Side-chain edits in a minibinder against a DUF2526 domain-containing protein

The target was a DUF2526 domain-containing protein.

Target sequence: MTHLSDVISRVDAAIAADVITHMNELLIELSDDAELTREDRYAQQQRLRIAIAHKGNHHREETEERREQLTRSGTII

Starting minibinder: MSKAEMYRFVEETVEELKLIVSSPEEYEYLDGQYGAAEAIIEDDSLSDSQKMSEIMILIRNFLKFKAENQ

All structures and binding effects described here were computed, and none was measured.

The first design carried p.Ala39Ile in the binder's second helix, where alanine rested against the target's His59. The predictions said that the edit probably impaired binding severely. No reliable placement of the binder emerged, so there were no new contacts to explain the loss. The starting design remained the incumbent, the best so far and the basis for the next edit.

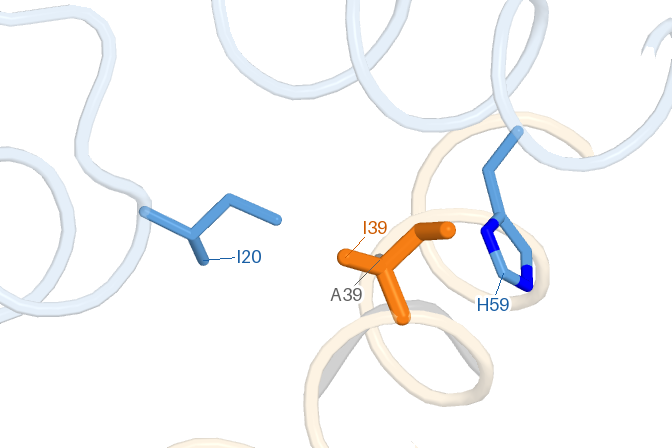
The p.Ala39Ile variant laid onto the earlier design's pose near target Ile20 and His59, with the old side chain gray, the new one orange and target residues blue. In every panel, a dashed line is a polar contact in that particular model; some don't hold up in repeat predictions, and the text doesn't count them.

Next came p.Tyr29Asp/p.Ala36Leu, also in helix 2. Tyr29 lay against target Arg49, while Ala36 grazed target Ile20, Ile52 and Gly56. Basically, the pair pushed predicted binding far downward and was dropped. The complex could not be modelled with confidence. Losing the aromatic ring or crowding position 36 might have been responsible, but the effects could not be separated.

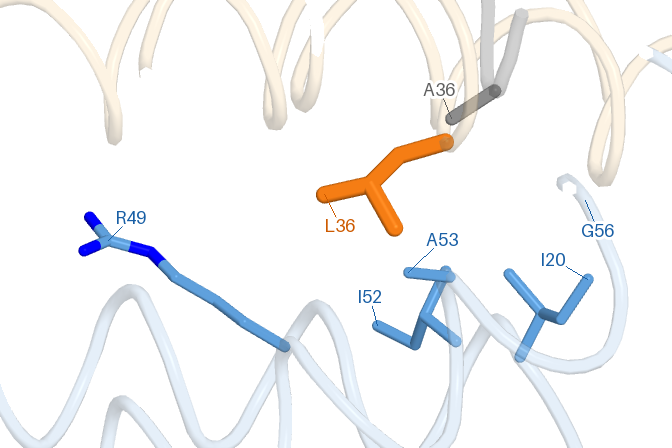
The p.Ala36Leu edit with target Ile20, Arg49, Ile52, Ala53 and Gly56.

In helix 3, p.Glu54Gln replaced a glutamate that touched target Thr21, hydrogen-bonded to target Asn24 and sat near target Glu25. Relative to the incumbent, the edit seemed to favor complex formation in the model, and it was carried forward. Gln54 preserved both the Thr21 contact and the hydrogen bond. Glutamine has nearly the shape of glutamate without its charge, so the gain likely came from relieving repulsion with Glu25.

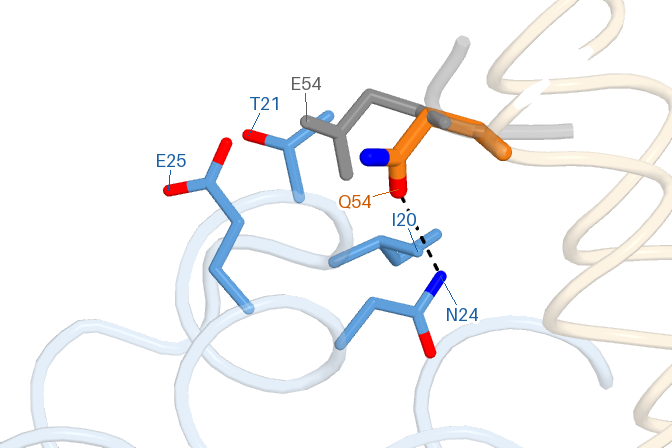
The p.Glu54Gln edit with target Ile20, Thr21, Asn24 and Glu25.

At the same position, p.Gln54Arg exchanged the glutamine that met target Thr21 and Asn24 for a positive side chain. By prediction, this probably weakened binding greatly, and glutamine stayed. No dependable bound arrangement was found. Although arginine might have paired with target Glu25, its length and bulk perhaps did not fit the space.

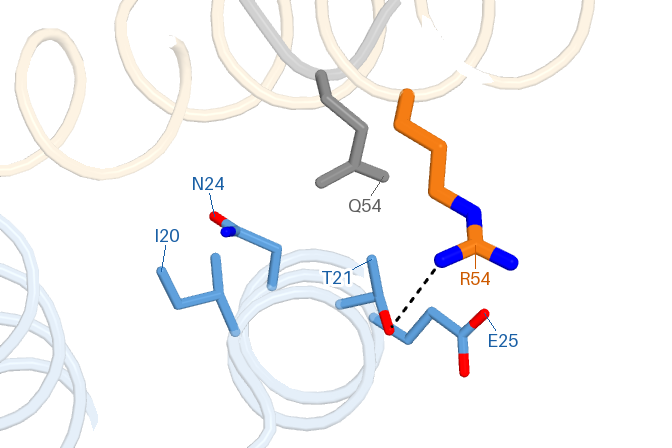
The p.Gln54Arg edit with target Ile20, Thr21, Asn24 and Glu25.

The edit p.Ala39Ile was then made with Gln54 in place, again replacing the alanine beside target His59. Basically, it pushed predicted binding sharply upward, and this design became the incumbent. Ile39 reached target Ile20 and Lys55 as well as His59, plausibly burying more nonpolar surface. Elsewhere, the binder's Asp31 and Glu28 backbone gained hydrogen bonds to target Asn57, its Gly32 backbone lost one, and its Glu38 gained one to His59. The same edit had fared very poorly alongside Glu54, so its effect depended on the surrounding sequence.

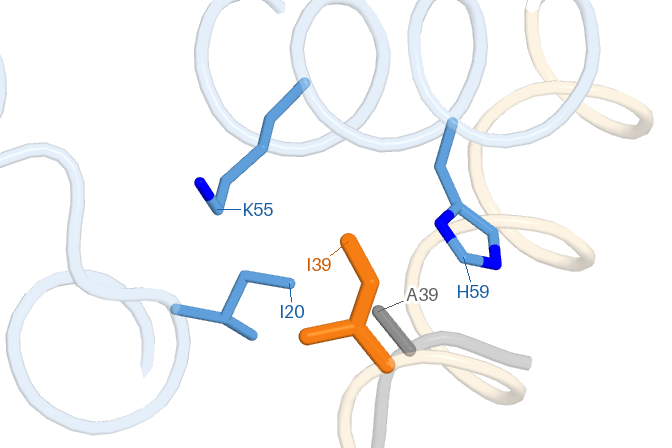
The p.Ala39Ile edit with target Ile20, Lys55 and His59.

The next design combined p.Gln54Met/p.Arg60Tyr in helix 3. Gln54 contacted target Thr21 and hydrogen-bonded to Asn24, while the binder's Arg60 only skimmed target Ile28 and Ser31. Against the incumbent, the pair seemed to disfavor the modelled complex and was set aside. Met54 lay against Thr21 and Asn24 without the hydrogen bond, and Tyr60 just reached target Arg49. The missing bond was a plausible cause, though neither edit was tested alone.

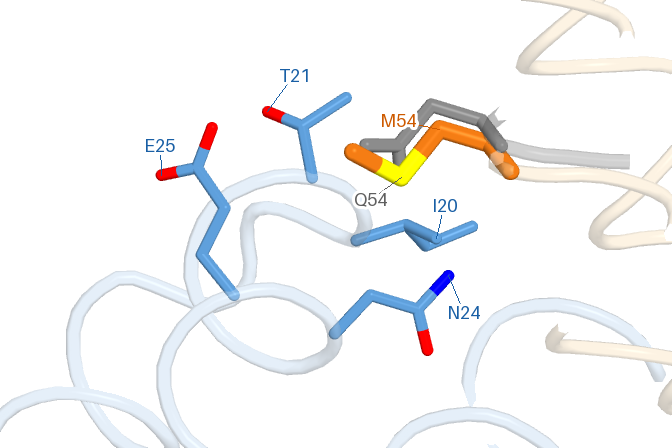
The p.Gln54Met edit with target Ile20, Thr21, Asn24 and Glu25.

In helix 1, p.Glu16Arg reversed the charge of a residue with no consistent target contact. It probably made no difference to predicted binding, and the incumbent stood. Arg16 found no lasting partner either, which suggested that the position was too remote for its charge to matter.

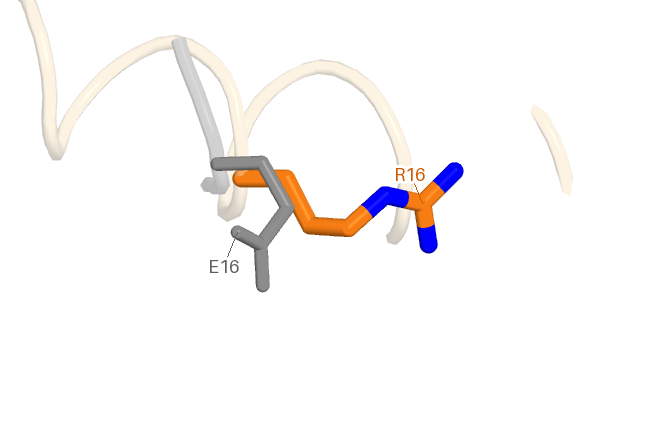
The p.Glu16Arg edit, with no target residue near enough to draw.

With p.Gly32His, a ring was added where helix 2 brushed target Ile52, Ala53, Gly56 and Asn57. Basically, the edit moved computed binding downward, so glycine was retained. His32 leaned on Ala53 and Asn57 and hydrogen-bonded to the latter. However, the binder's Glu28 backbone and Asp31 lost their bonds to Asn57, and Asp31 stopped packing against target Arg60. The larger residue apparently made its contacts at its neighbors' expense.

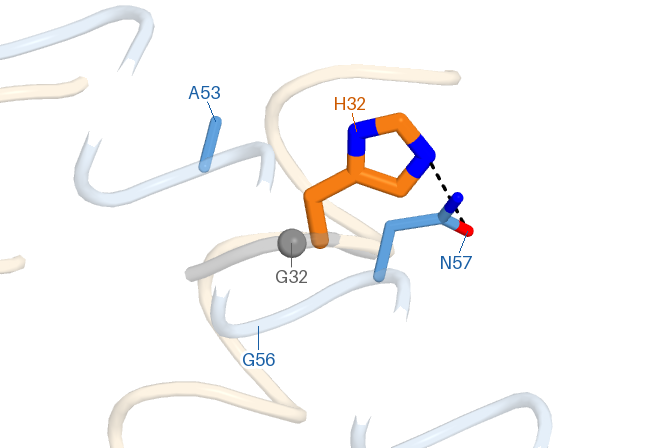
The p.Gly32His edit with target Ala53, Gly56 and Asn57.

The edit p.Leu58His changed a helix 3 leucine in light contact with target Ile20, Asn24 and Ile52. Relative to the incumbent, it seemed to disfavor complex formation in the prediction and was not kept. His58 hydrogen-bonded to Asn24, but binder Tyr29 lost its bond to the target's Arg49 backbone, Glu38 its bond to target His59, and Asp31 its packing against target Arg60. A polar ring in this partly nonpolar spot may have unsettled helix 2.

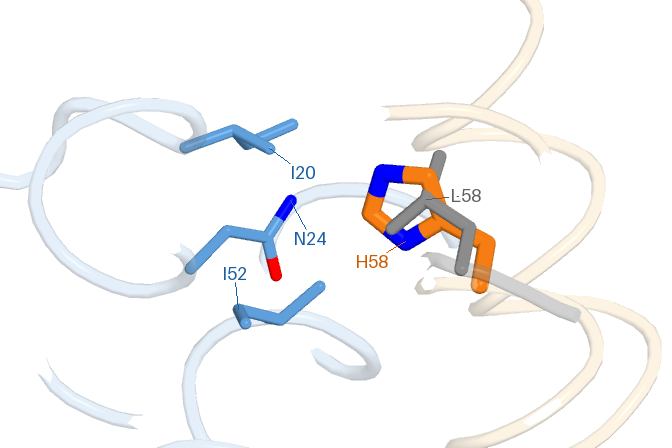
The p.Leu58His edit with target Ile20, Asn24 and Ile52.

Another design carried p.Tyr29Val/p.Ile57Leu. Tyr29 covered target Arg49 and Ala53 and hydrogen-bonded to the Arg49 backbone, while Ile57, in helix 3, rested on target Asn24 and Ile28. The pair probably impaired binding, as computed, and was discarded. Leu57 kept the same partners, but Val29 scarcely reached Ala53. Binder residues 54, 58 and 60 gained contacts with Asn24 or Ile28, while Glu28, Asp31 and Glu38 lost interactions with target Asn57, Arg60 and His59, respectively. Shortening residue 29 may have loosened helix 2, although the leucine could also have contributed.

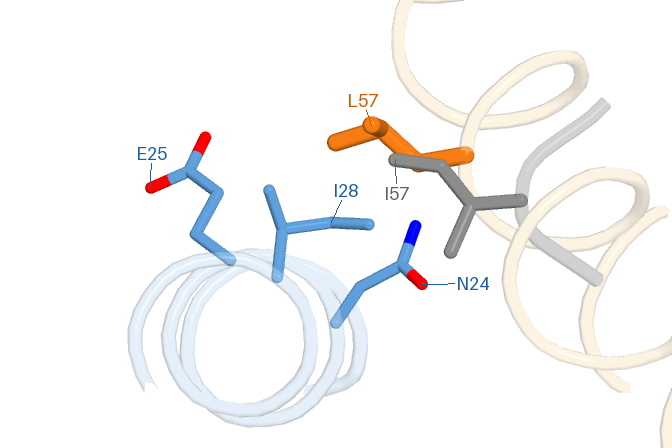
The p.Ile57Leu edit with target Asn24, Glu25 and Ile28.

Farther along helix 3, p.Phe65Tyr added a hydroxyl to a ring that grazed target Gln46 and Arg49. Basically, it moved predicted binding nowhere, and phenylalanine remained. Tyr65 brushed the same residues and also target Ile50, presumably too lightly to matter.

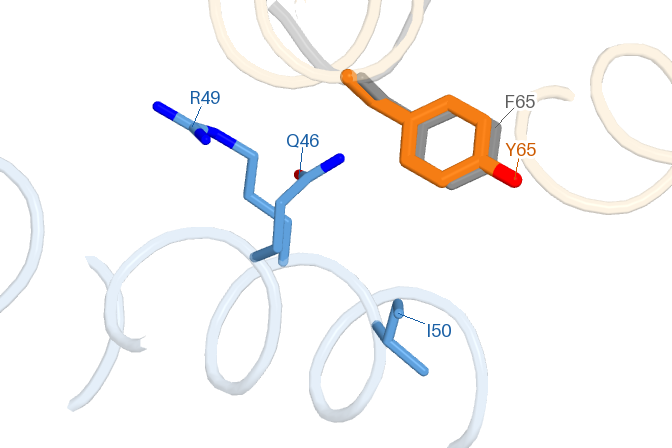
The p.Phe65Tyr edit with target Gln46, Arg49 and Ile50.

Two helix 2 tyrosines changed in p.Tyr29Phe/p.Tyr34His. Tyr29 lay across target Arg49 and Ala53, bonding to the Arg49 backbone, and Tyr34 leaned on target Arg60. Compared with the incumbent, the pair seemed to favor the modelled complex, and both edits were carried forward. Phe29 and His34 kept those packing partners, but the backbone bond disappeared, as did binder Asp31's packing against Arg60 and binder Glu38's hydrogen bond to target His59. The contacts did not explain the gain, and neither edit could be credited alone.

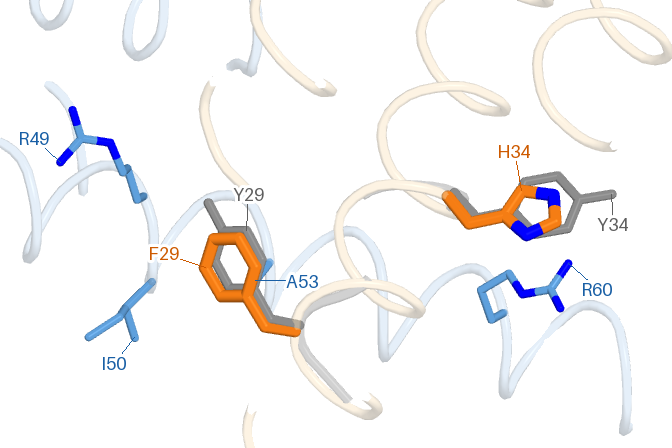
The p.Tyr29Phe/p.Tyr34His edits with target Arg49, Ile50, Ala53 and Arg60.

The edit p.Glu38Ile replaced a helix 2 glutamate that lay against target His59 and formed a salt bridge with target Arg60. In the model it probably impaired binding by a large margin, and glutamate stayed. Ile38 still touched His59 but could not pair with a charge. The binder also lost Asp31's bond to target Asn57 and the packing of Lys64 and Glu68 against target Arg49 and Tyr42. The salt bridge likely helped to position the wider interface.

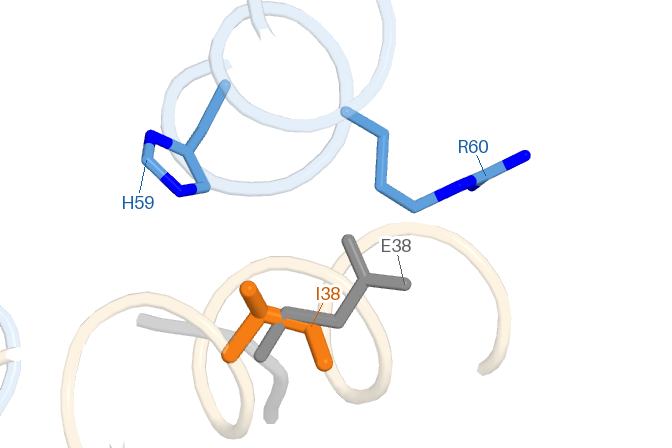
The p.Glu38Ile edit with target His59 and Arg60.

One helical turn away, p.Gly35His altered a glycine that skimmed target Gly56, His59 and Arg60. Basically, this pushed expected binding downward and was not adopted. His35 pressed against Gly56 and Arg60, and the binder's Gly32 backbone gained a bond to target Asn57 as Asp31 lost one. Target Arg60 also lost its packing with binder His34 and its salt bridge with binder Glu38. As at position 32, glycine seemed to leave room for neighboring interactions.

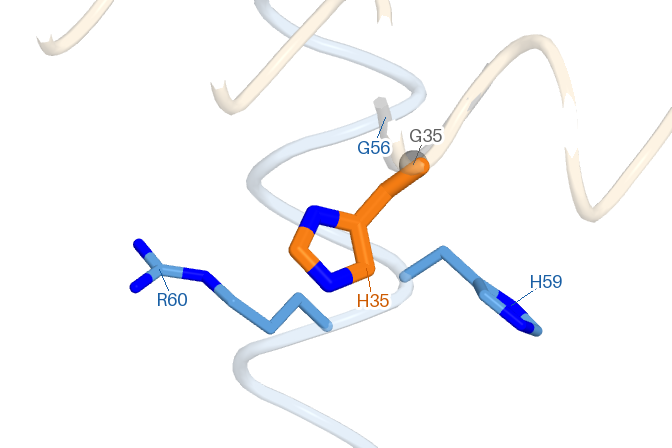
The p.Gly35His edit with target Gly56, His59 and Arg60.

Then came p.Phe29Met/p.Ala36Gly. Phe29 sat on target Arg49 and Ala53, and Ala36 lightly met target Ile20, Ile52 and Gly56. Relative to the incumbent, the pair seemed to leave predicted complex formation unaffected, so neither edit was kept. Met29 held the ring's partners and added target Ile50, Gly36 no longer reached Ile52, and binder Gln33 gained a hydrogen bond to the Arg49 backbone. A long nonpolar chain could apparently stand in for the ring, unless the two edits offset each other.

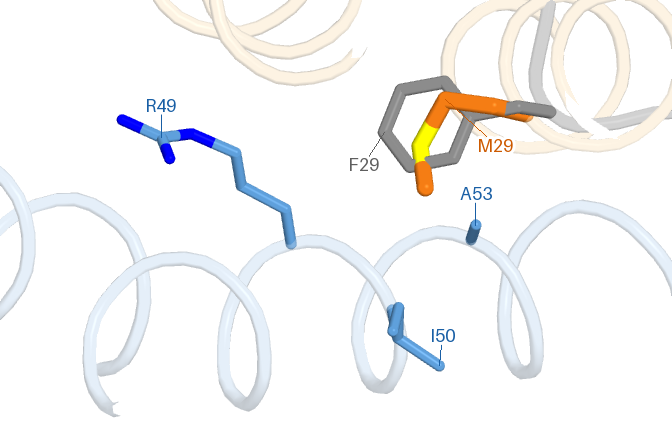
The p.Phe29Met edit with target Arg49, Ile50 and Ala53.

The edit p.Glu28Gln neutralized a helix 2 residue whose backbone hydrogen-bonded to target Asn57. It probably made no difference to computed binding, and the incumbent was unchanged. Gln28 kept the bond and added packing against Asn57. Because the bond came from the main chain, it presumably had little need of the charge.

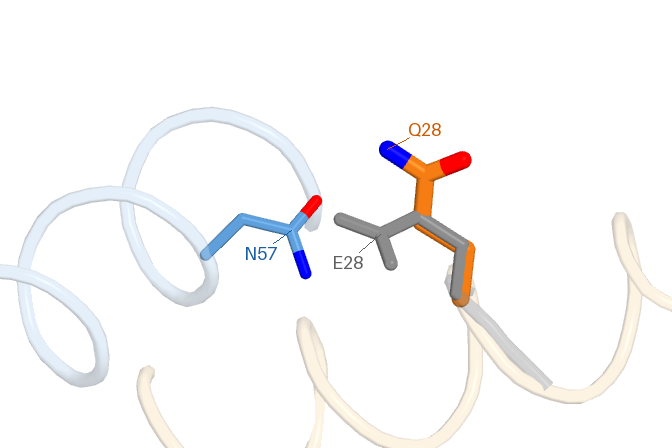
The p.Glu28Gln edit with target Asn57.

In the loop between helices 2 and 3, p.Leu46Tyr replaced a leucine resting on target Thr21. Basically, predicted binding went neither up nor down, and leucine stayed. Tyr46 maintained the contact and added a hydrogen bond to Thr21. Such a bond may gain little when it merely replaces bonds to water.

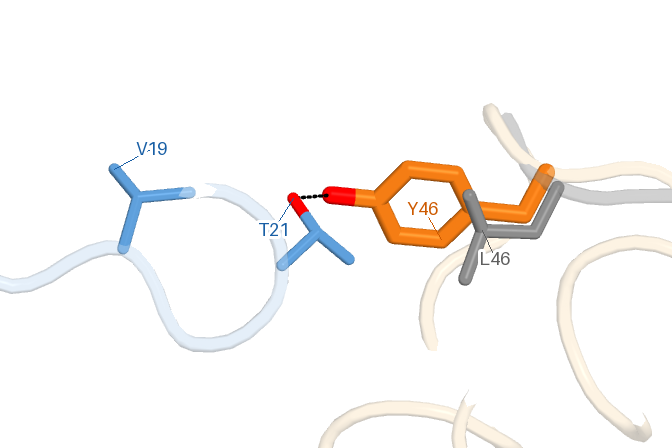
The p.Leu46Tyr edit with target Val19 and Thr21.

With p.Ile39Ala, the isoleucine touching target Ile20, Lys55 and His59 reverted to the starting residue. Relative to the incumbent, this seemed to disfavor complex formation in the model, so isoleucine was retained. Ala39 made only faint contact with Ile20 and His59 and none with Lys55. This supported the idea that, with Gln54 present, the larger side chain filled useful space.

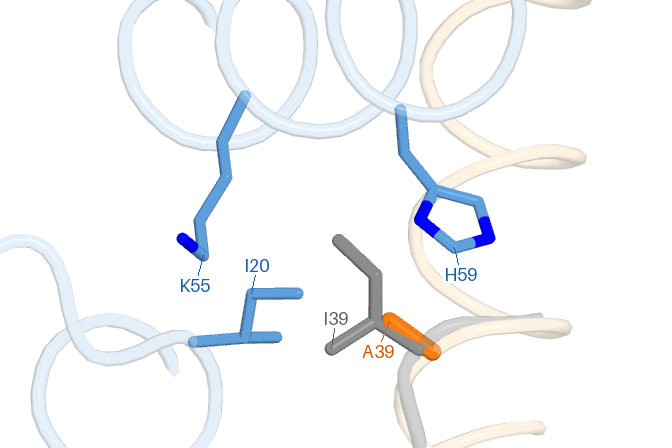
The p.Ile39Ala edit with target Ile20, Lys55 and His59.

In helix 3, p.Lys64Ala shortened a lysine lying against target Arg49. The edit probably had no effect on predicted binding and was not taken up. Ala64 still touched Arg49, and binder Asn69 gained a hydrogen bond to target Tyr42. The lysine's length and charge appeared dispensable.

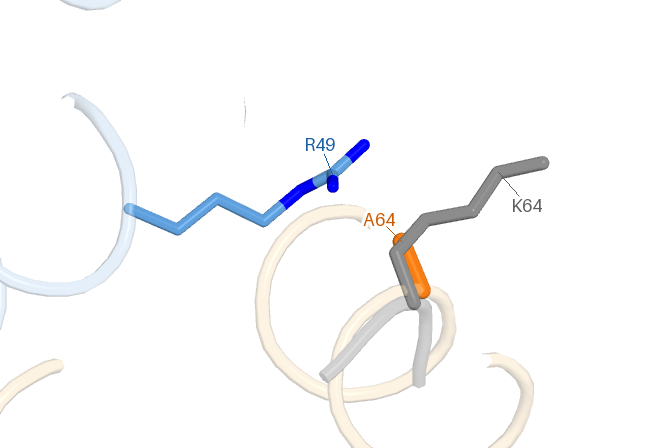
The p.Lys64Ala edit with target Arg49.

The best design overall carried p.Tyr29Phe/p.Tyr34His/p.Ala39Ile/p.Glu54Gln. It was predicted to bind far better than the start, with a confidently modelled interface.

Final sequence: MSKAEMYRFVEETVEELKLIVSSPEEYEFLDGQHGAAEIIIEDDSLSDSQKMSQIMILIRNFLKFKAENQ

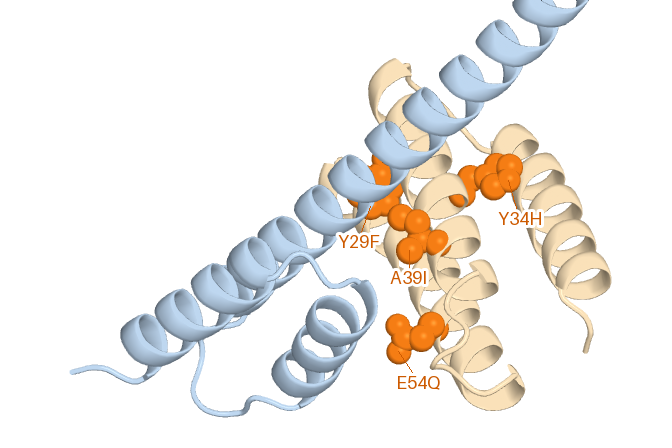
The whole final complex, with the target pale blue, the binder pale orange and side chains that differ from the start as orange spheres.

Taken together, the predictions favored a binder that engaged the target's helices through helices 2 and 3. The clearest preferences were a neutral glutamine at binder position 54, bonding to target Asn24 without repelling Glu25, and, once that was present, isoleucine at 39 against target Ile20, Lys55 and His59. They also favored glutamate at 38, paired with target Arg60. Position 29 appeared to suit a sizable nonpolar side chain over target Arg49 and Ala53, with phenylalanine favored in combination with histidine at 34, beside target Arg60.

Other binder residues completed the modelled interface without being tested individually. Asp31 engaged target Asn57 and Arg60, Ile40 met target Ile20, Ile57 met target Asn24 and Ile28, Asn61 bonded to target Asn24, and Glu68 lay against target Tyr42 and paired with Arg49. Binder positions 16, 28, 46, 64 and 65 tolerated the substitutions tried, without predicted benefit.

On the binder, the predictions argued against glutamate or arginine at 54, isoleucine at 38, histidine at 58 and added bulk at Gly32 or Gly35. Short side chains at 29 also fared poorly, though they were seen only in paired edits. A new hydrogen bond or packing contact was generally not favored when it came at the cost of helix 2's existing interactions with target Asn57, His59 and Arg60.